# A minibinder against ureidoglycolate hydrolase

The target was ureidoglycolate hydrolase from Alphaproteobacteria.

Target sequence: MTSGHGIEIETLTPEAFAPFGRVFHPHEIPDFDLPTKSVHRFPWQCDGPLILQLISFKPQPFKVHKIERHFHVTESRMHIGGSPTVIVVSEPAEEVPTPAKLRAFRLDRQGIMFKLGTWHAVDAYPLGNEPGLFLFLSDKETQSELFDNPVAEPKRSIIRTYDENPPEILVD

Starting binder: MSFEDMAGLTQEERLRYQRDREVARLQRLLAGTTDPKKRAAIMERIAEVRKWYNETIKTVREYEAEKARRR

Co-folded model of the target and the binder:
């Protein structure tokens, strides 16, 4: 593509992911350090009832067709099995990110939470023949507007489509 | 403030309260820490917590303004 063709896959680290959210990785200093465990807290937010889902992302073309952002939950995804899987993100912003603003991260037995308003591909992209399996923590009302009772204009989310020349993830 | 008390606040008000609560807790952790490297790490984390919540509050403000324009 003429303006930043192809999104390279990055290694997931807390530093690299910081503009988009947090990686579930121990802090240098635990919030509580006990004889048999250390506790590391994260600023997870949810307005309303929670929903825990298992999502199986099927192998699919490495093209980003739809991107979304949520305003009432710091949506969390924990890769728990199957193929290592790529997520695509961009910083919170009112404008739909140009392809050059998109970043891609490989998750393999790692978890993240998005900031409120972080743009993220609606799909995730397994790097093998097996689906990517995720524990997926969100709020019921956001998920209802997308799945249970889909609406043309969600109240808790913004969804956008890349109509022509969808950004492509570079695999290799 | 209790969980029930927060139910009557706006999203931004809850975020400000949570930010201040977490900063205060980390400041107490810092006050009880003597090792210079650990103190530096806690100070950096306080800055990161402030940044996270302040950016989140900005996002909420922008979203609320956009909703108001659409009405």
């Amino acid at each position: 593509m003429t303006s930043g063709h192809g999104i390279e896959i990055e290694t997931l680290t807390p530093e690299a992911f910081a503009p988009f959210g947090r990686v579930f990785h121990p802090h240098e200093i635990p919030d509580f350090d006990l004889p048999t465990k250390s506790v590391h807290r994260f600023p997870w937010q949810c307005d309303g009832p929670l929903i825990l889902q298992l999502i199986s992302f099927k192998p699919q073309p490495f093209k980003v067709h739809k991107i979304e952002r949520h305003f009432h939950v710091t949506e969390s995804r924990m890769h728990i099995g199957g193929s290592p899987t790529v997520i695509v993100v961009s910083e919170p912003a009112e404008e739909v990110p140009t392809p050059a603003k998109l970043r891609a991260f490989r998750l393999d037995r790692q978890g993240i939470m998005f900031k409120l308003g972080t743009w993220h591909a609606v799909d995730a992209y397994p790097l093998g023949n097996e689906p990517g399996l995720f524990l997926f923590l969100s709020d019921k009302e956001t998920q209802s507007e997308l799945f249970d009772n889909p609406v043309a204009e969600p109240k808790r989310s913004i969804i956008r489509t890349y109509d022509e020349n969808p950004p492509e993830i570079l695999v290799d | 403030m209790s969980f029930e008390d927060m139910a009557g606040l706006t999203q931004e008000e809850r975020l400000r309260y949570q930010r201040d609560r977490e900063v205060a807790r980390l400041q107490r952790l810092l006050a009880g820490t003597t090792d210079p490297k650990k103190r530096a790490a806690i100070m950096e984390r306080i800055a990161e917590v402030r940044k996270w919540y302040n950016e989140t509050i900005k996002t909420v403000r922008e979203y609320e303004a956009e909703k108001a324009r659409r009405r």

All structures and binding outcomes here were computed, and none was measured experimentally.

## Around the target's Pro43 and Asp47

With tyrosine 53 to phenylalanine in place, the binder was predicted to roughly match the starting design, which remained the incumbent. Either ring, on the binder's third helix, packed against target Pro43, suggesting that the hydroxyl was dispensable.

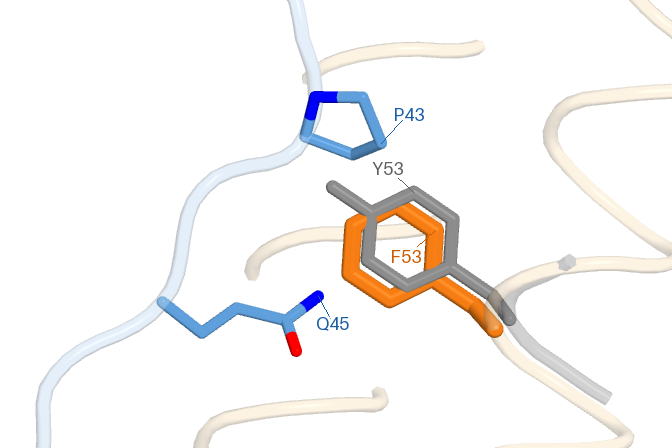
Tyrosine 53 to phenylalanine near target Pro43 and Gln45, with the old side chain gray, the new one orange and target residues blue. Throughout, dashed lines are the polar contacts of just the one model drawn; the text counts only contacts that most of the models share.

The variant combining glutamine 11 to histidine, arginine 14 to lysine, lysine 38 to phenylalanine and arginine 69 to tyrosine had impaired predicted binding. It could not be placed reliably on the target. Previously, binder Gln11 and Arg14 had held target Asp47 from the second helix, while the other two positions met target Ile29 and Glu94.

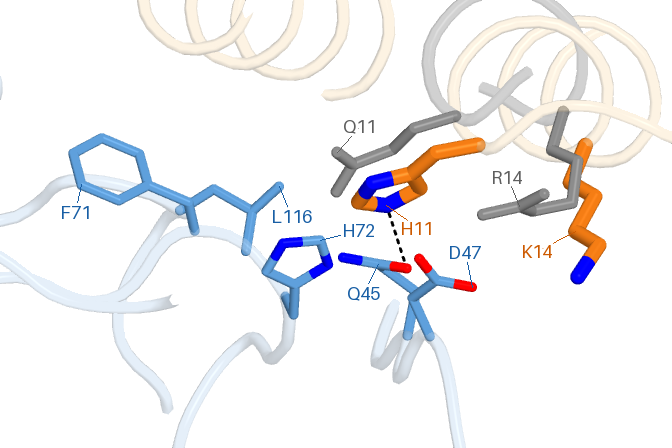
Glutamine 11 to histidine and arginine 14 to lysine near target Asp47, Phe71 and His72.

Glutamine 11 to valine, glutamate 48 to serine and arginine 70 to phenylalanine appeared to compromise predicted binding. The pose was again uncertain. Valine could not reproduce the glutamine's hydrogen bonds, nor serine the glutamate's salt bridge to target Arg22, but neither loss was isolated.

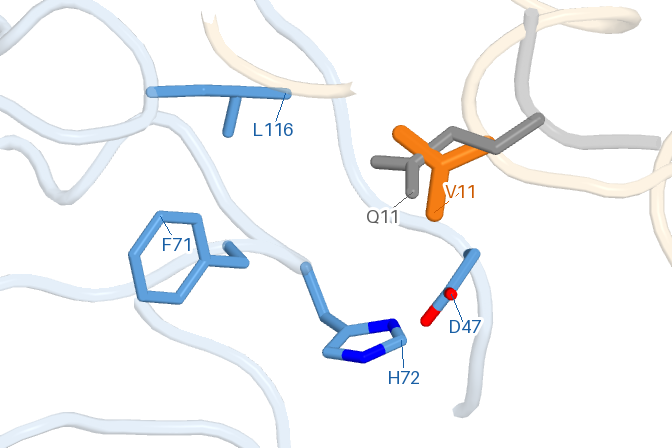
Glutamine 11 to valine near target Asp47, Phe71 and His72.

## The middle of the third helix

With threonine 56 to asparagine, the binder was predicted to outperform the incumbent and replaced it. Threonine had only packed against target Leu116, whereas asparagine also hydrogen-bonded to its backbone, probably because the amide reached farther. Nearby, binder Trp52 gained contacts with target Thr74 and the Pro43 backbone.

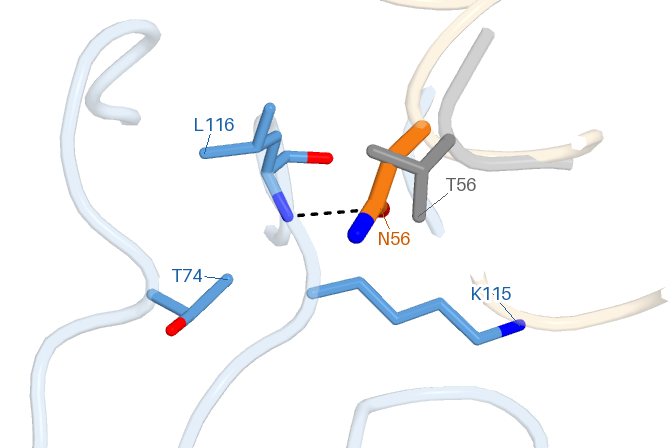
Threonine 56 to asparagine beside target Thr74, Lys115 and Leu116.

Predicted binding was impaired in the variant carrying glutamine 11 to threonine, tryptophan 52 to phenylalanine, tyrosine 53 to phenylalanine and tyrosine 63 to asparagine. The smaller ring at 52 lost target Gly21, Met113 and the hydrogen bond to the Pro43 backbone. Positions 53 and 63 also lost hydrogen bonds, so the cost may have been shared.

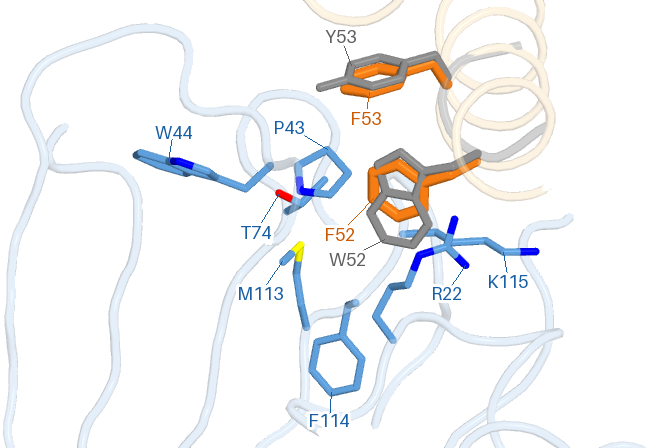
Tryptophan 52 and tyrosine 53, each to phenylalanine, near target Arg22, Pro43 and Met113.

Glutamine 11 to threonine, tryptophan 52 to phenylalanine and threonine 59 to alanine appeared to compromise modelled binding severely. Phenylalanine again covered less surface than tryptophan, and alanine no longer reached target Phe71. Reduced packing at both sites was a plausible cause.

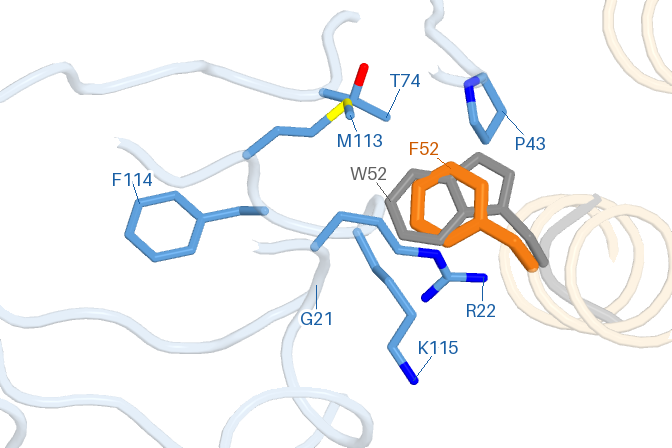
Tryptophan 52 to phenylalanine among target Gly21, Pro43, Met113 and Lys115.

## The periphery

With alanine 68 to glycine, the binder was expected to perform about as well as the incumbent, which was retained. Neither residue made steady contact with the target.

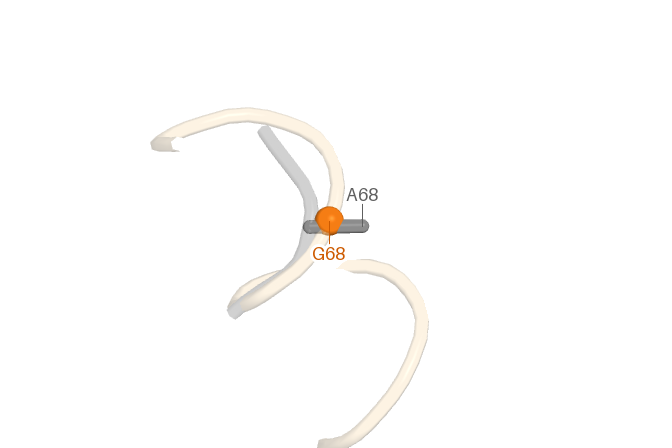
Alanine 68 to glycine, with no target residue close enough to draw.

The variant with lysine 37 to arginine, tyrosine 63 to asparagine and glutamate 66 to arginine showed improved predicted binding and became the incumbent. Binder Glu66 had sat near target Glu94, and arginine removed that like-charge pairing, a possible source of the gain, while packing on target Ile158. Binder Asn63 kept contact with target Phe71 but gave up Ile158 and the Lys155 backbone. Position 37 stayed off the interface.

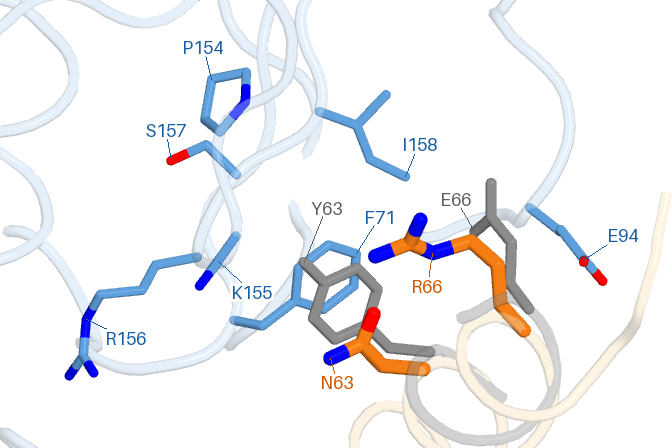
Tyrosine 63 to asparagine and glutamate 66 to arginine near target Phe71, Glu94 and Ile158.

Aspartate 5 to glutamate, threonine 10 to proline, leucine 29 to methionine and glutamate 55 to aspartate appeared to boost predicted binding, and all were carried forward. Flexible methionine packed against target Asp31, which leucine had only grazed. The shorter acid at 55 kept the salt bridge to target Lys115 and added packing. Positions 5 and 10 made no lasting contact, and no single substitution could be credited.

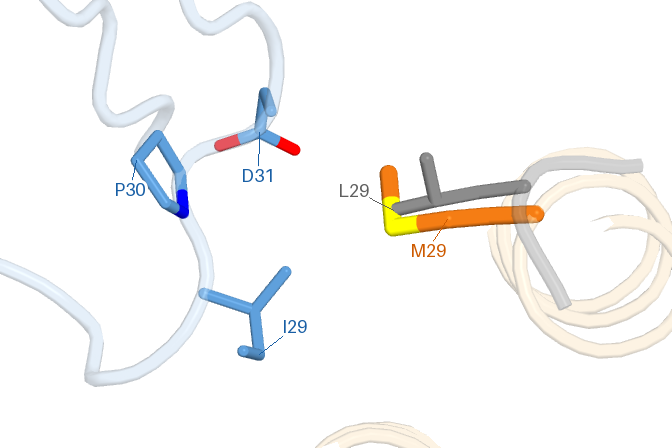
Leucine 29 to methionine beside target Ile29, Pro30 and Asp31.

## The acidic flanks

With arginine 14 to glutamine, methionine 29 to tryptophan, alanine 41 to leucine and arginine 45 to tyrosine, the binder was predicted to fall far below the incumbent. No dependable pose emerged. Removing the arginines that paired with target Asp47 and Asp31 may have loosened both sites at once.

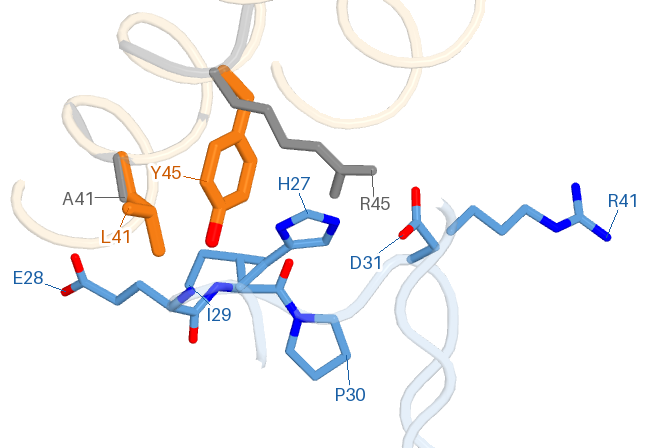
Arginine 45 to tyrosine and alanine 41 to leucine, overlaid on the earlier pose near target His27, Glu28 and Asp31.

The variant with glutamine 11 to glutamate, glutamate 48 to leucine, asparagine 56 to aspartate and valine 60 to isoleucine was impaired in computed binding. Binder Glu11 brought negative charge beside target Asp47, whose salt bridge with binder Arg14 disappeared, and Leu48 lost touch with target Arg22. These changes may have outweighed the isoleucine's added packing on target Phe71 and Leu116. Aspartate preserved the contacts at 56.

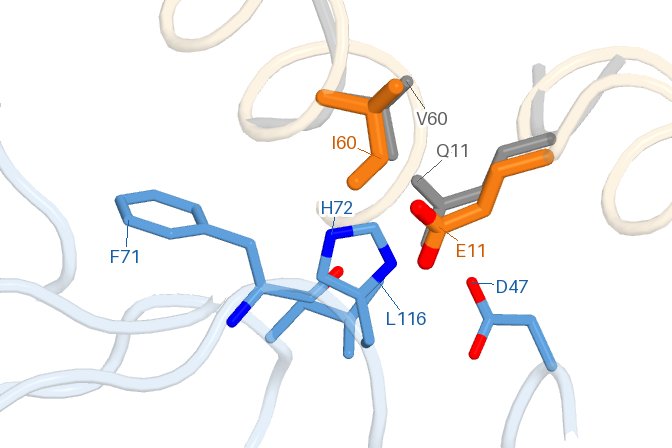
Glutamine 11 to glutamate and valine 60 to isoleucine near target Asp47, Phe71 and Leu116.

Alanine 41 to phenylalanine, glutamate 48 to alanine, glutamate 62 to serine and arginine 69 to histidine appeared to compromise predicted binding heavily. Phenylalanine added packing on target Ile29, but the other three positions disengaged. Binder Glu48 had hydrogen-bonded to target Arg22, binder Glu62 had paired with target Arg69, and binder Arg69 with target Glu94.

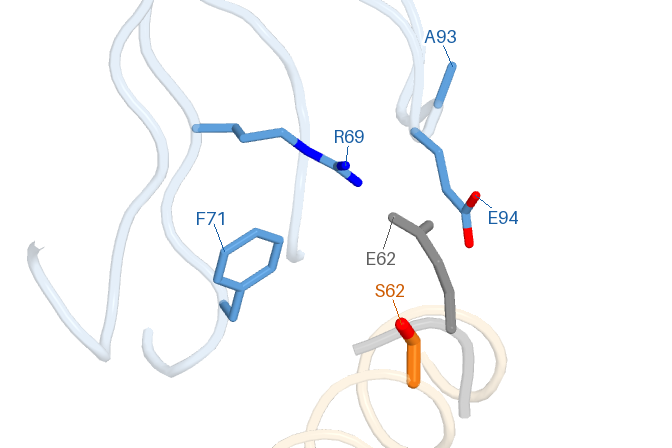
Glutamate 62 to serine near target Arg69 and Glu94.

With alanine 41 to leucine, valine 49 to leucine, glutamate 62 to isoleucine and arginine 69 to asparagine, the binder was predicted to roughly equal the incumbent, which stayed. The same two salt bridges vanished, so they were evidently not essential. Isoleucine still packed on target Glu94, and the leucines reached target Ile29 and Pro43, perhaps compensating.

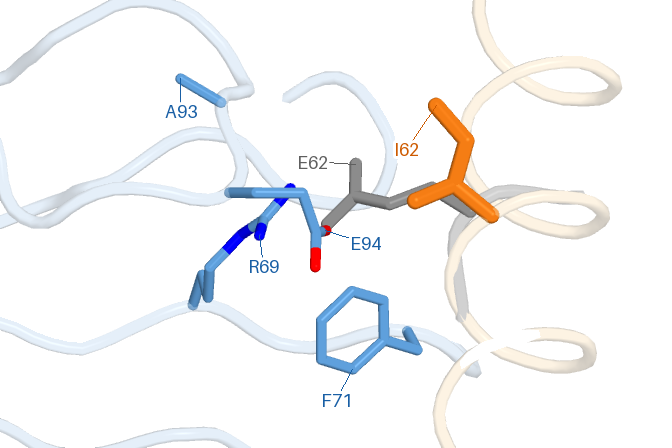
Glutamate 62 to isoleucine near target Arg69 and Glu94.

Modelled binding was essentially unchanged for arginine 25 to tyrosine, methionine 29 to arginine, isoleucine 42 to methionine and glutamate 62 to aspartate, and none was kept. Position 25 traded its salt bridge with target Asp31 for a hydrogen bond to that residue's backbone, and binder Arg29 bonded to the backbone of target Pro30. These may have offset the contacts that faded at 42 and 62.

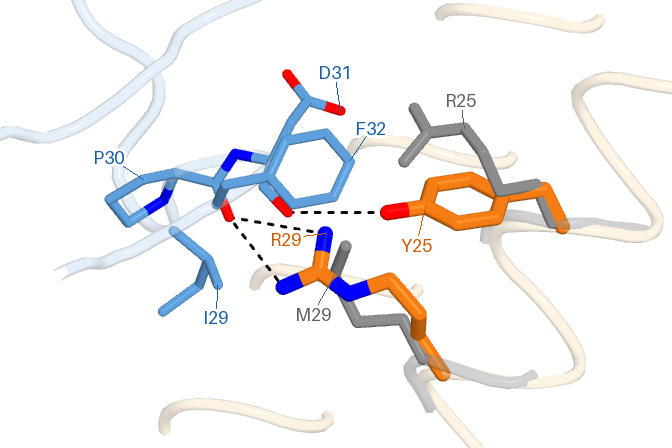
Methionine 29 to arginine and arginine 25 to tyrosine beside target Pro30 and Asp31.

## Along the third helix

Alanine 68 to glycine, tried on the current incumbent, again appeared neutral in the predictions and was not adopted. The position still lay away from the target.

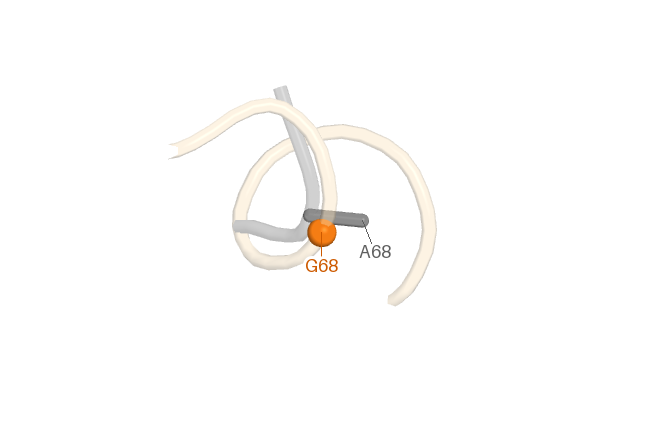
Alanine 68 to glycine, with no target residue in drawing range.

With arginine 45 to tyrosine, tryptophan 52 to aspartate and threonine 59 to phenylalanine, the binder was predicted to underperform the incumbent by a wide margin. Aspartate formed a salt bridge with target Arg22 but abandoned most of the tryptophan's footprint, probably a poor exchange. Tyrosine still touched target His27 and Asp31, without the charge pairing, and phenylalanine lost the threonine's hydrogen bond to the backbone of target Leu116.

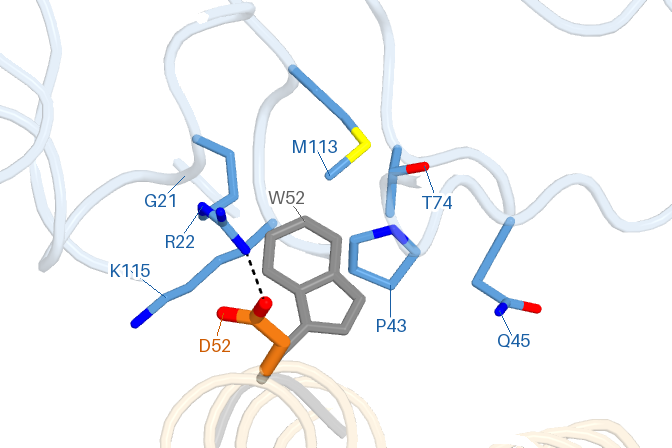
Tryptophan 52 to aspartate among target Arg22, Pro43, Met113 and Lys115.

The variant with glutamine 18 to glycine, valine 49 to proline, arginine 69 to glutamate and arginine 70 to methionine was greatly impaired in predicted binding. Charge reversal at 69 removed the salt bridge to target Glu94, but that loss had been tolerated before, and the other positions had scarcely contacted the target. The contacts thus explained little; glycine and proline may have destabilized the helices.

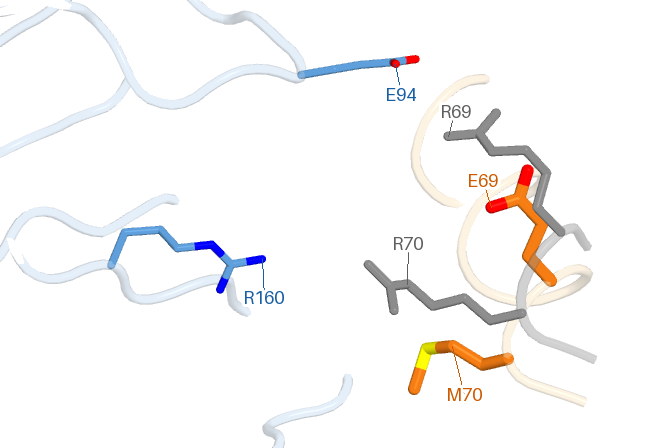
Arginine 70 to methionine and arginine 69 to glutamate near target Glu94 and Arg160.

## The interface as a whole

The best design had a confidently modelled interface and was predicted to bind far better than the start. It carried Glu5, Pro10, Met29, Arg37, Asp55, Asn56, Asn63 and Arg66.

Final binder: MSFEEMAGLPQEERLRYQRDREVARLQRMLAGTTDPRKRAAIMERIAEVRKWYNDNIKTVRENEARKARRR

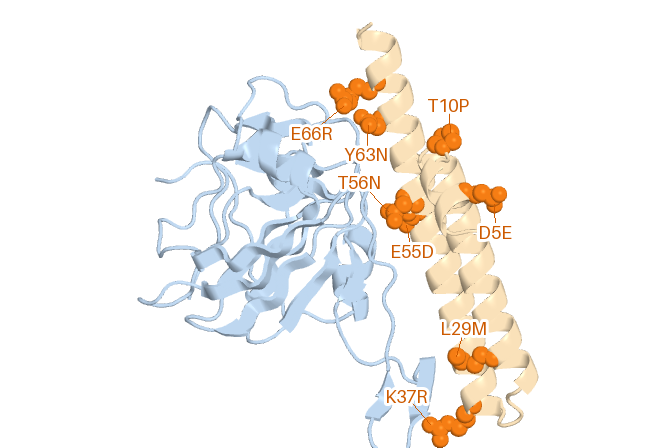
The final complex, with the target pale blue, the binder pale orange and the changed side chains as orange spheres.

The predictions favored a large aromatic at binder position 52, where tryptophan spanned target Gly21, Arg22, Pro43, Thr74 and Met113 through Lys115. Beside it, they favored an acid at 55 for target Lys115, and Asn56 and Thr59 to hydrogen-bond with the backbone of target Leu116. Only the asparagine's benefit was shown in isolation.

On the flanks, the favored pattern was binder Gln11 and Arg14 against target Asp47, Arg45 against target His27 and Asp31, Glu48 by target Arg22, and arginine rather than an acid at 66. Positions 25, 53, 62, 68 and 69 allowed some latitude. Although these features arose only in combined substitutions, the predictions argued against shrinking Trp52, stripping the arginines at 14 and 45, placing an acid beside target Asp47, and putting proline or glycine in mid-helix.